# Mutating a minibinder against a phosphotransferase IIA component

The target is a mannitol/fructose-specific phosphotransferase system IIA component from Bacillales, or possibly one domain of that protein.

Target sequence: MAGHEIIQLNPFILEEDIQRIQHSITKIKKERSHIKLKNHLISLFDPHLFQQNIYLYDEFEIIRLIGDKMVQLGFIENGGIDDIIGRERMSSTSFNNVAVPHSMHMNALKSAISIVLNDKPVKWGNNSIQIIALIALNKDERRIFRDIYDSFIKILSEPENVYLLLKSKNYNGFINSLLSLMEV

The binding site combines helices, loops and a little strand. It offers hydrophobic side chains at F95, V100, Y149 and I153, along with polar ones such as H102 and S157. R87, R142, R146 and K154 supply positive charge, while D150 and E158 supply negative charge.

The binder is a helical miniprotein of 65 residues, so every residue numbered above 65 belongs to the target.

Starting binder sequence: MTREDREVRRFLEEIKRRGMTPEEAEEYARQYLSDPDKYVRRAARLVYILVKLGILTIDELLEIY

The predicted pose of the binder on its target:
């Protein structure tokens, strides 16, 4: 038997120190994770996949115009355009004044989001839209895309955010507005 | 996790629990676009769009929310 009384230091002081350290570590991990998600989101955009004021007869002509450029730049294969059109024919990808054409097959050569900002509405099925975000996804990058998907769609789901994005004068303006909206 | 995120998760869990088709899930979310609670309205709007797009499955969305 220990014949000595053990004087224990105040455990609340020790526990509080551990909790402060754990809080600091958690805060640092959150900041690093947030920066990583922002950088990943930006990597899905390309200044050559940013256009303004494209007015064509219907959604399928617009998809083909955007898709042809993505094929030319090596983001998708030509069959990927037909996949995107096929998905749009099943049901419209438009909501409010935004459309998000995409393929069901995740067969992009490199994942990318192609943006069109229109200062006037264009017909898209039975809707009038001003933002087109064509998403091409490579299956090997699906997990990373899932990390940012809700933030991107959440931004587009709110009319006030869409209005801000539509004020963008160029690609850098669009990216800066998008980043500021992710911080909310 | 925000109040809105918790409401989104509740919508997704119910869609999964009832085994809703995409069409049923859209209709379910649409019914709450006029809910008096702003967090329910915002969550319903987001769920409606996420289901409409179909880019991620309900199970994949539940891994996020």
């Amino acid at each position: 038997m220990a014949g000595h009384e053990i004087i224990q230091l105040n455990p609340f002081i020790l526990e509080e120190d551990i909790q402060r350290i754990q809080h600091s570590i958690t805060k640092i991990k959150k900041e690093r994770s947030h920066i990583k998600l922002k950088n990943h989101l930006i990597s899905l955009f390309d200044p050559h996949l940013f256009q303004q004021n494209i007015y064509l007869y219907d959604e399928f002509e617009i998809i083909r115009l955007i898709g042809d450029k993505m094929v030319q730049l090596g983001f998708i294969e030509n069959g990927g355009i037909d996949d995107i059109i096929g998905r749009e024919r099943m049901s419209s990808t438009s909501f409010n004044n935004v459309a998000v054409p995409h393929s069901m097959h995740m067969n992009a050569l490199k994942s990318a989001i192609s943006i069109v900002l229109n200062d006037k509405p264009v017909k898209w099925g039975n809707n009038s839209i001003q933002i087109i975000a064509l998403i091409a996804l490579n299956k090997d990058e699906r997990r990373i895309f899932r990390d940012i998907y809700d933030s991107f769609i959440k931004i587009l789901s709110e009319p006030e955010n869409v209005y801000l994005l539509l004020k963008s004068k160029n690609y850098n303006g669009f990216i800066n507005s998008l980043l500021s909206l992710m911080e909310v | 996790m925000t109040r809105e995120d918790r409401e989104v998760r509740r919508f997704l869990e119910e869609i999964k629990r009832r085994g809703m088709t995409p069409e049923e899930a859209e209709e379910y979310a649409r019914q709450y676009l006029s809910d008096p609670d702003k967090y329910v309205r915002r969550a319903a709007r987001l769920v409606y769009i996420l289901v409409k797009l179909g880019i991620l499955t309900i199970d994949e969305l539940l891994e996020i929310y």

Each variant is made from the best design so far, called the baseline, and compared with it. All structures and binding changes here are computational predictions, and none has been confirmed by measurement.

## I49V

Taken on its own, I49V is predicted to be about neutral for binding. I49, on binder helix 3, rests against target F95, I153 and S157. Valine, one carbon shorter, keeps F95 and I153, which seems sufficient. Binder R45 also loses its packing against S157, and K52 its hydrogen bond to the S92 backbone, at no evident cost. The starting design remains the baseline.

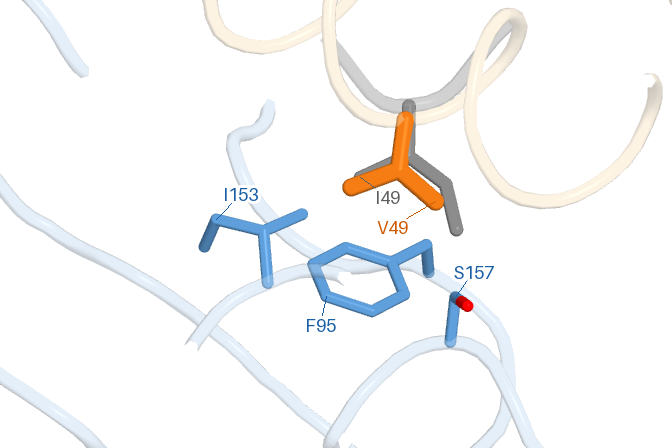
I49V beside target F95, I153 and S157, with the old side chain in gray, the new one in orange and target residues in blue. Each close-up shows one of several predicted models, with close polar atoms joined by dashes; only those that persist from model to model count as bonds in the text.

## L53I

The predicted binding change for L53I is a decrease. Leucine at this helix 3 position nestles among target T93, F95, V100, H102 and I153. Isoleucine keeps the backbone hydrogen bonds to R87 and H102 and reaches Y149, but stops packing against T93, V100 and H102. These side chains are the same size, so shape is the likely problem. Leucine stays.

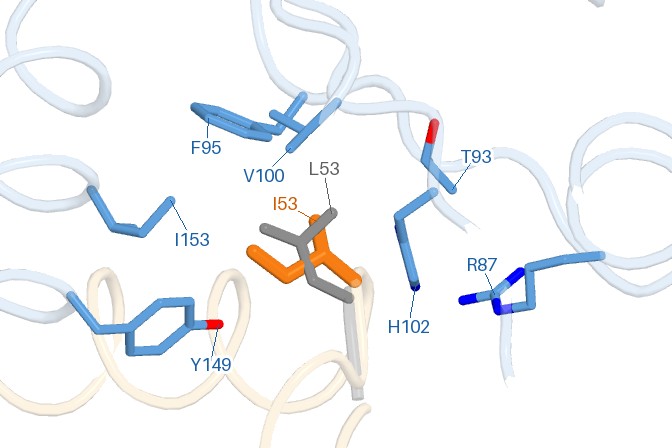
L53I among target residues including T93, F95, V100, H102 and Y149.

## L61Y and E63Q

Introduce L61Y and E63Q, and what you get is a decline in predicted binding. On helix 4, Y61 makes a new contact with target Y149, while Q63 reduces a salt bridge with R146 to a hydrogen bond. Binder I55 also loses its backbone hydrogen bond to R142. Either mutation could be responsible, and neither is kept.

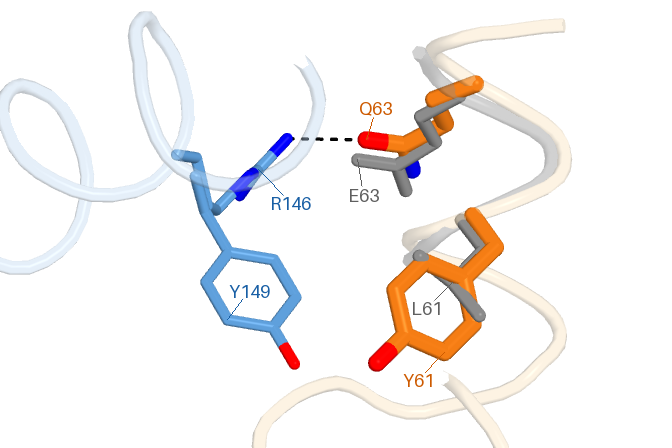
L61Y and E63Q with target R146 and Y149.

## E63D

For E63D, modelled binding to the target is about steady. Aspartate is shorter than glutamate but still forms the salt bridge with target R146, suggesting that this position tolerates a change in reach when the charge is preserved. The baseline keeps E63.

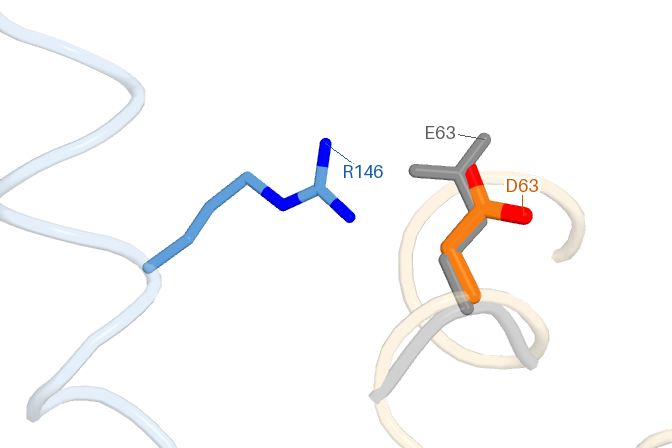
E63D next to target R146.

## R45L and L53I

If the binder takes on R45L and L53I, its engagement with the target is expected to be impaired. R45, on helix 3, pairs with target E158 and leans on S157, whereas leucine only grazes S157. The salt bridge from binder R42 to E158 disappears too, and I53 packs against just F95 and V100. L53I is already unfavorable alone, so the share due to R45L is unclear. Both are dropped.

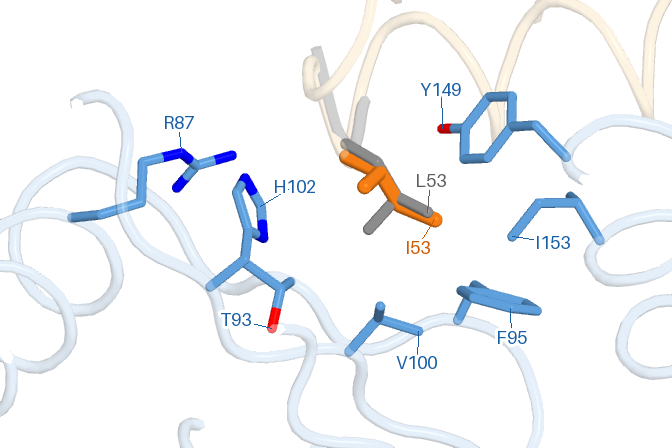
L53I with target residues including F95, V100, H102 and I153.

## E4M and Y39D

Taken as a pair, E4M and Y39D are predicted to favor binding. On helix 1, E4 places a negative charge near target E158. Methionine removes that likely repulsion and lies against K154. Position 39, on helix 3, has no lasting target contact as either tyrosine or aspartate. The contacts make E4M easier to explain, but no variant separates the two mutations. Both enter the new baseline.

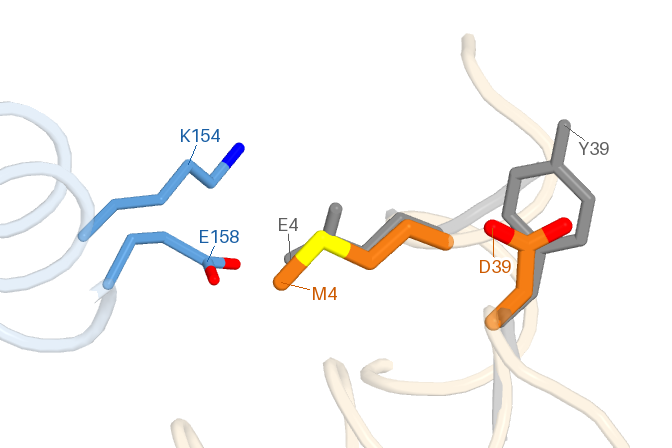
E4M and Y39D with target K154 and E158.

## L46Q and Y65W

The computed binding change for L46Q with Y65W is a large decrease. L46, on helix 3, sits against target I153 and K154. Glutamine gains a hydrogen bond to the D150 backbone but gives up I153. At the binder's last position, tryptophan still touches D150 but lacks tyrosine's hydrogen bond to it. Binder R45 also loses a hydrogen bond to the S157 backbone. Lost hydrophobic and polar contacts may both contribute, and the baseline stands.

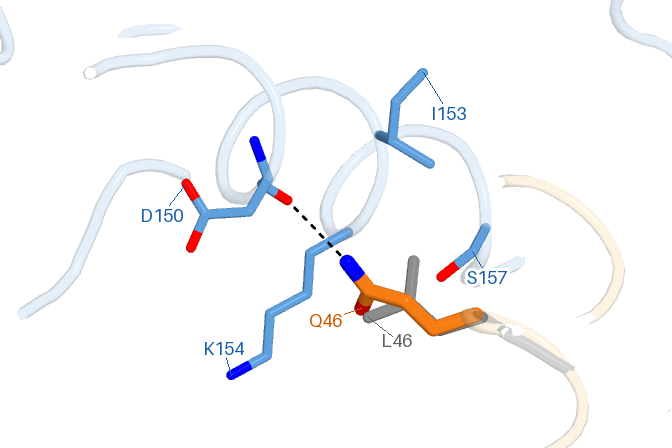
L46Q near target D150, I153, K154 and S157.

## R42H and L53Y

Introduce R42H and L53Y, and the result is a steep decline in predicted binding. On helix 3, H42 touches target E158 without arginine's salt bridge. Y53 keeps leucine's packing partners and adds F95, which L53 does not contact in this baseline, but loses the backbone hydrogen bond to R87. The bulky ring may shift the backbone, although the two mutations' effects are mixed here. Neither is kept.

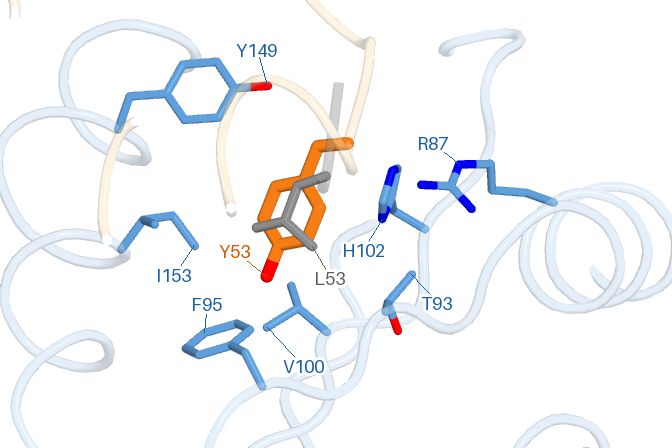
L53Y among target residues including R87, T93, F95, V100 and H102.

## I49Y and E60W

For I49Y with E60W, predicted binding is much lower. Y49 retains target F95 and S157 but loses I153. On helix 4, E60 forms salt bridges with R142 and R146, and tryptophan can only lie against those arginines without balancing their charge. Binder I55 also loses contacts with R142 and F145. Either large ring could account for the drop, and the pair is discarded.

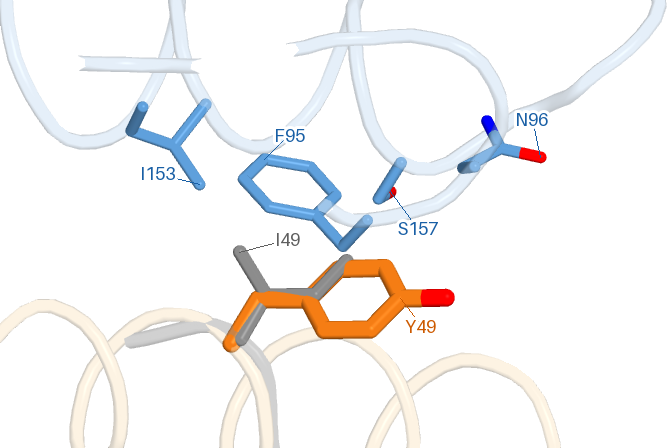
I49Y beside target F95, N96, I153 and S157.

## E60D and Y65R

If the binder takes on E60D and Y65R, its engagement with the target is expected to be roughly preserved. D60 keeps the salt bridges to target R142 and R146, while R65 replaces tyrosine's hydrogen bond and packing at D150 with a salt bridge. Binder I55 loses its backbone hydrogen bond to R142. Each mutated position still complements its partners, which may explain the tie. The baseline is unchanged.

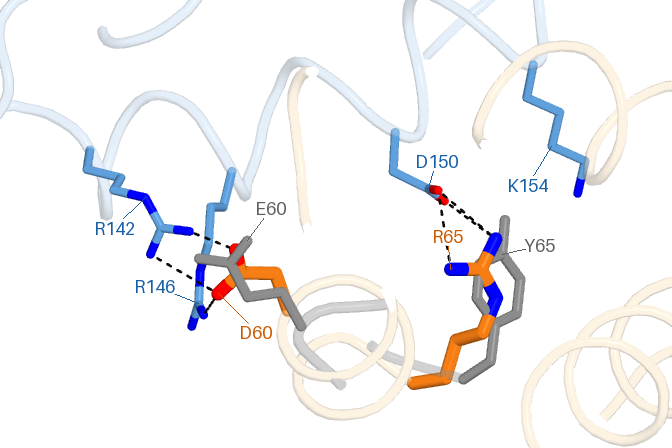
E60D and Y65R with target R142, R146, D150 and K154.

## K52F

On its own, K52F is predicted to strongly disfavor binding. K52, on helix 3, donates a hydrogen bond to the backbone of target S92. Phenylalanine instead presses against S92, T93 and S94, with the backbone bond to R87 intact. The I49V variant loses the S92 bond harmlessly, so the likelier trouble is a rigid hydrophobic ring against this polar loop. Lysine stays.

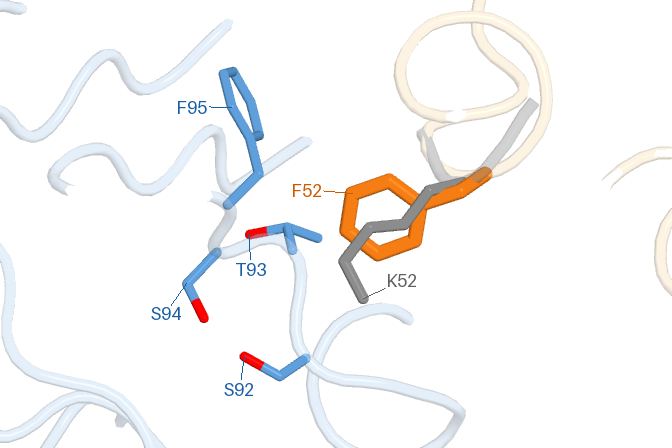
K52F alongside target S92, T93, S94 and F95.

## I49V and E63I

The modelled binding change for I49V with E63I is a decrease. V49 again keeps target F95 and I153 while losing S157. I63 gives up the R146 salt bridge and finds no stable contact in its place. Since I49V alone is about neutral in the starting design, the missing charge at position 63 is the more probable cause. Neither mutation goes forward.

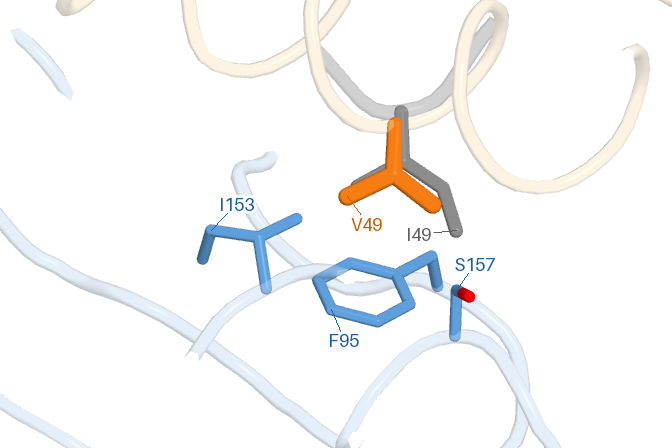
I49V with target F95, I153 and S157.

## L53I on the E4M and Y39D baseline

Introduce L53I into this baseline, and you get a decline in predicted binding. The backbone hydrogen bonds survive, but isoleucine trades packing against target T93, H102 and I153 for F95, retaining V100. The same outcome in two backgrounds suggests that branching close to the backbone fits this pocket poorly. L53 is retained.

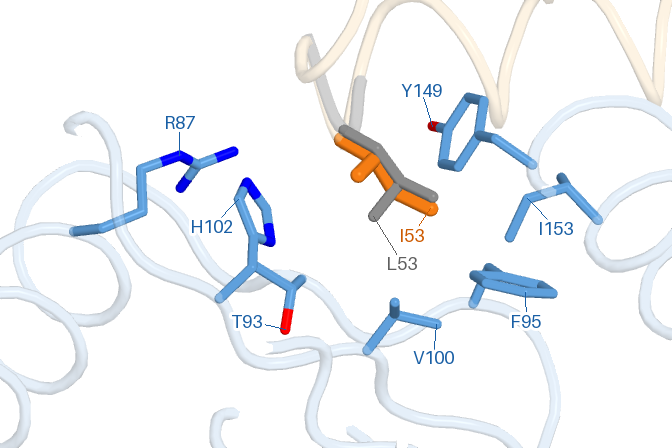
L53I surrounded by target residues including T93, F95, V100, H102 and I153.

## L53F and I55T

For L53F with I55T, computed binding is far lower. F53 holds its backbone hydrogen bonds and exchanges target I153 for F95. In the following binder loop, T55 replaces packing against H102 with a hydrogen bond, keeping its contacts with R142, F145 and Y149. Binder K52 even gains a bond to the S94 backbone. These contacts do not explain so large a drop, and both mutations are set aside.

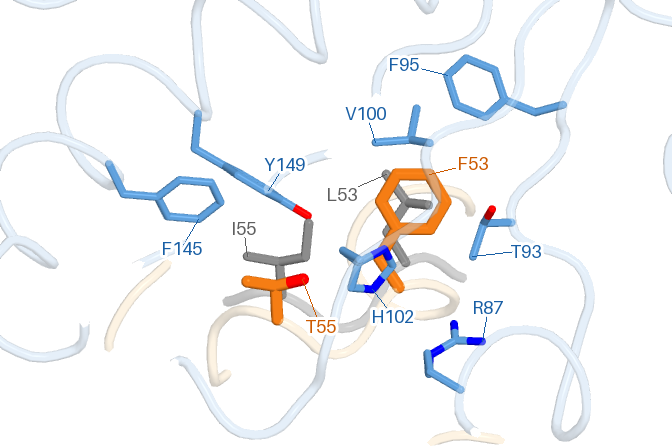
L53F and I55T with target residues including F95, H102, F145 and Y149.

## L53N

If the binder takes on L53N, its engagement with the target is expected to be severely impaired. Asparagine is close to leucine in shape but polar, and it contacts only target H102, losing T93, V100, I153 and the backbone bond to R87. An amide is probably a poor match for this largely hydrophobic pocket. The baseline holds.

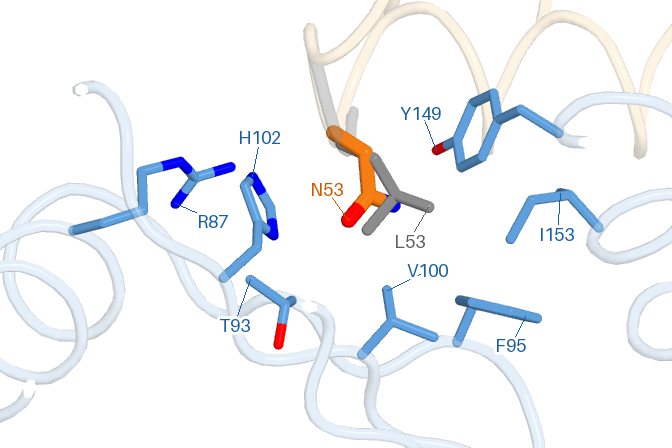
L53N with target residues including R87, T93, V100, H102 and I153.

## R42H

Taken alone, R42H appears to disfavor binding in the predictions. Arginine's long, positive side chain forms a salt bridge with target E158, while the shorter, mostly neutral histidine scarcely reaches it. Losing that pairing is the likely cost, so R42 stays.

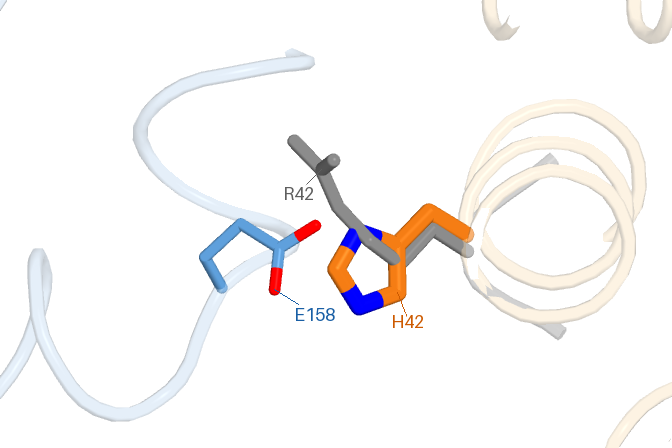
R42H next to target E158.

## L53F

The predicted binding change for L53F is a large decrease. Phenylalanine keeps all of leucine's packing partners and adds target F95, but loses the backbone hydrogen bond to R87. That bond survives in the similarly poor variant with I55T, so ring bulk is the more consistent explanation. Touching more residues need not mean fitting better, and leucine remains.

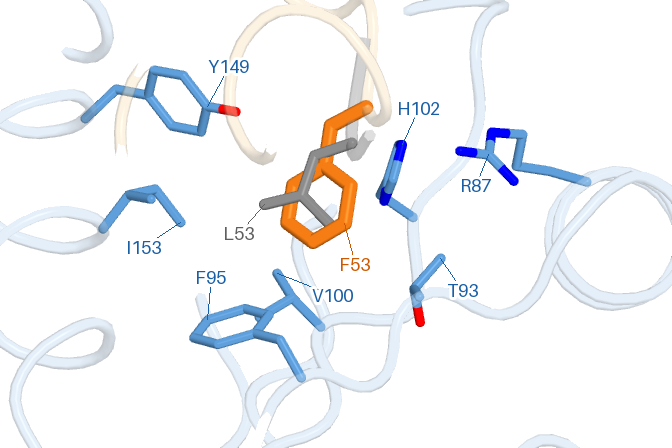
L53F among target residues including R87, F95, V100, H102 and I153.

## L50H

Introduce L50H, and what you get is an improvement in predicted binding. L50, on helix 3, rests on target Y149 and I153. Histidine keeps both and adds packing and a hydrogen bond to D150. Binder K52 loses its bond to S92, and L53 its contact with I153. Histidine plausibly suits this border between hydrophobic and acidic surface by offering both a flat ring and a hydrogen bond donor. L50H joins the baseline.

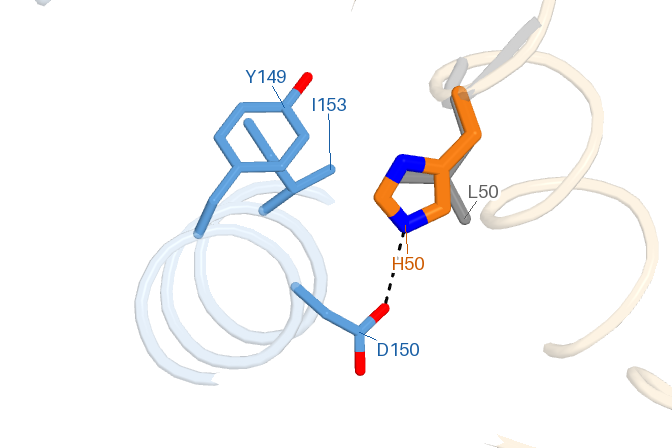
L50H beside target Y149, D150 and I153.

## The final design: E4M, Y39D and L50H

The best design overall carries E4M, Y39D and L50H. It is predicted to be a far better binder than the starting design, and its interface is modelled with confidence.

Final binder sequence: MTRMDREVRRFLEEIKRRGMTPEEAEEYARQYLSDPDKDVRRAARLVYIHVKLGILTIDELLEIY

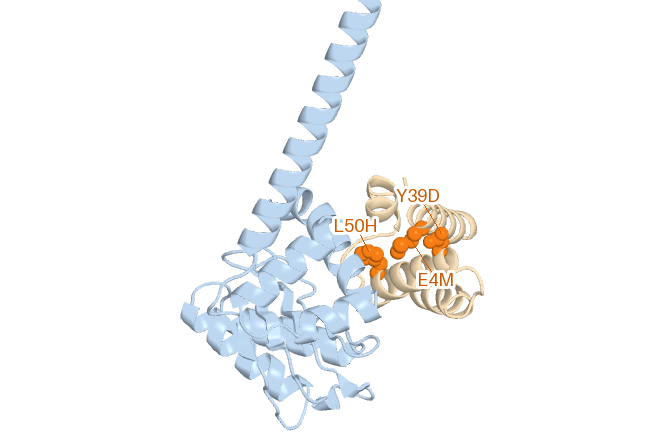
The whole final complex, with the target in pale blue, the binder in pale orange and side chains that differ from the start as orange spheres.

## What this target wants from a binder

The predictions favor a core of modestly sized aliphatic side chains on binder helix 3. Position 53 is especially demanding: in the pocket formed by target T93, V100 and H102, leucine outperforms isoleucine and far outperforms phenylalanine and asparagine. L46 and I49 cover target I153, with valine tolerated at 49. At position 50, histidine is preferred to leucine, probably because it also hydrogen-bonds to D150.

Around that core, the predictions favor complementary charge. Binder R42 and R45 pair with target E158, and D5 with K154. Acidic side chains at 60 and 63 meet the patch formed by R142 and R146, and aspartate appears acceptable at either. Methionine at 4, tested only alongside D39, avoids placing an acid near E158. Binder I55, L56 and I64 add hydrophobic packing, while tyrosine or arginine at 65 can engage D150.

The changes to avoid, as far as the predictions go, are aromatic rings at 52 or 53, a polar amide at 53, and substitutions that remove the surrounding salt bridges. Glutamine at 46 and tyrosine at 49 are also suspect, although each is tested only with a second mutation.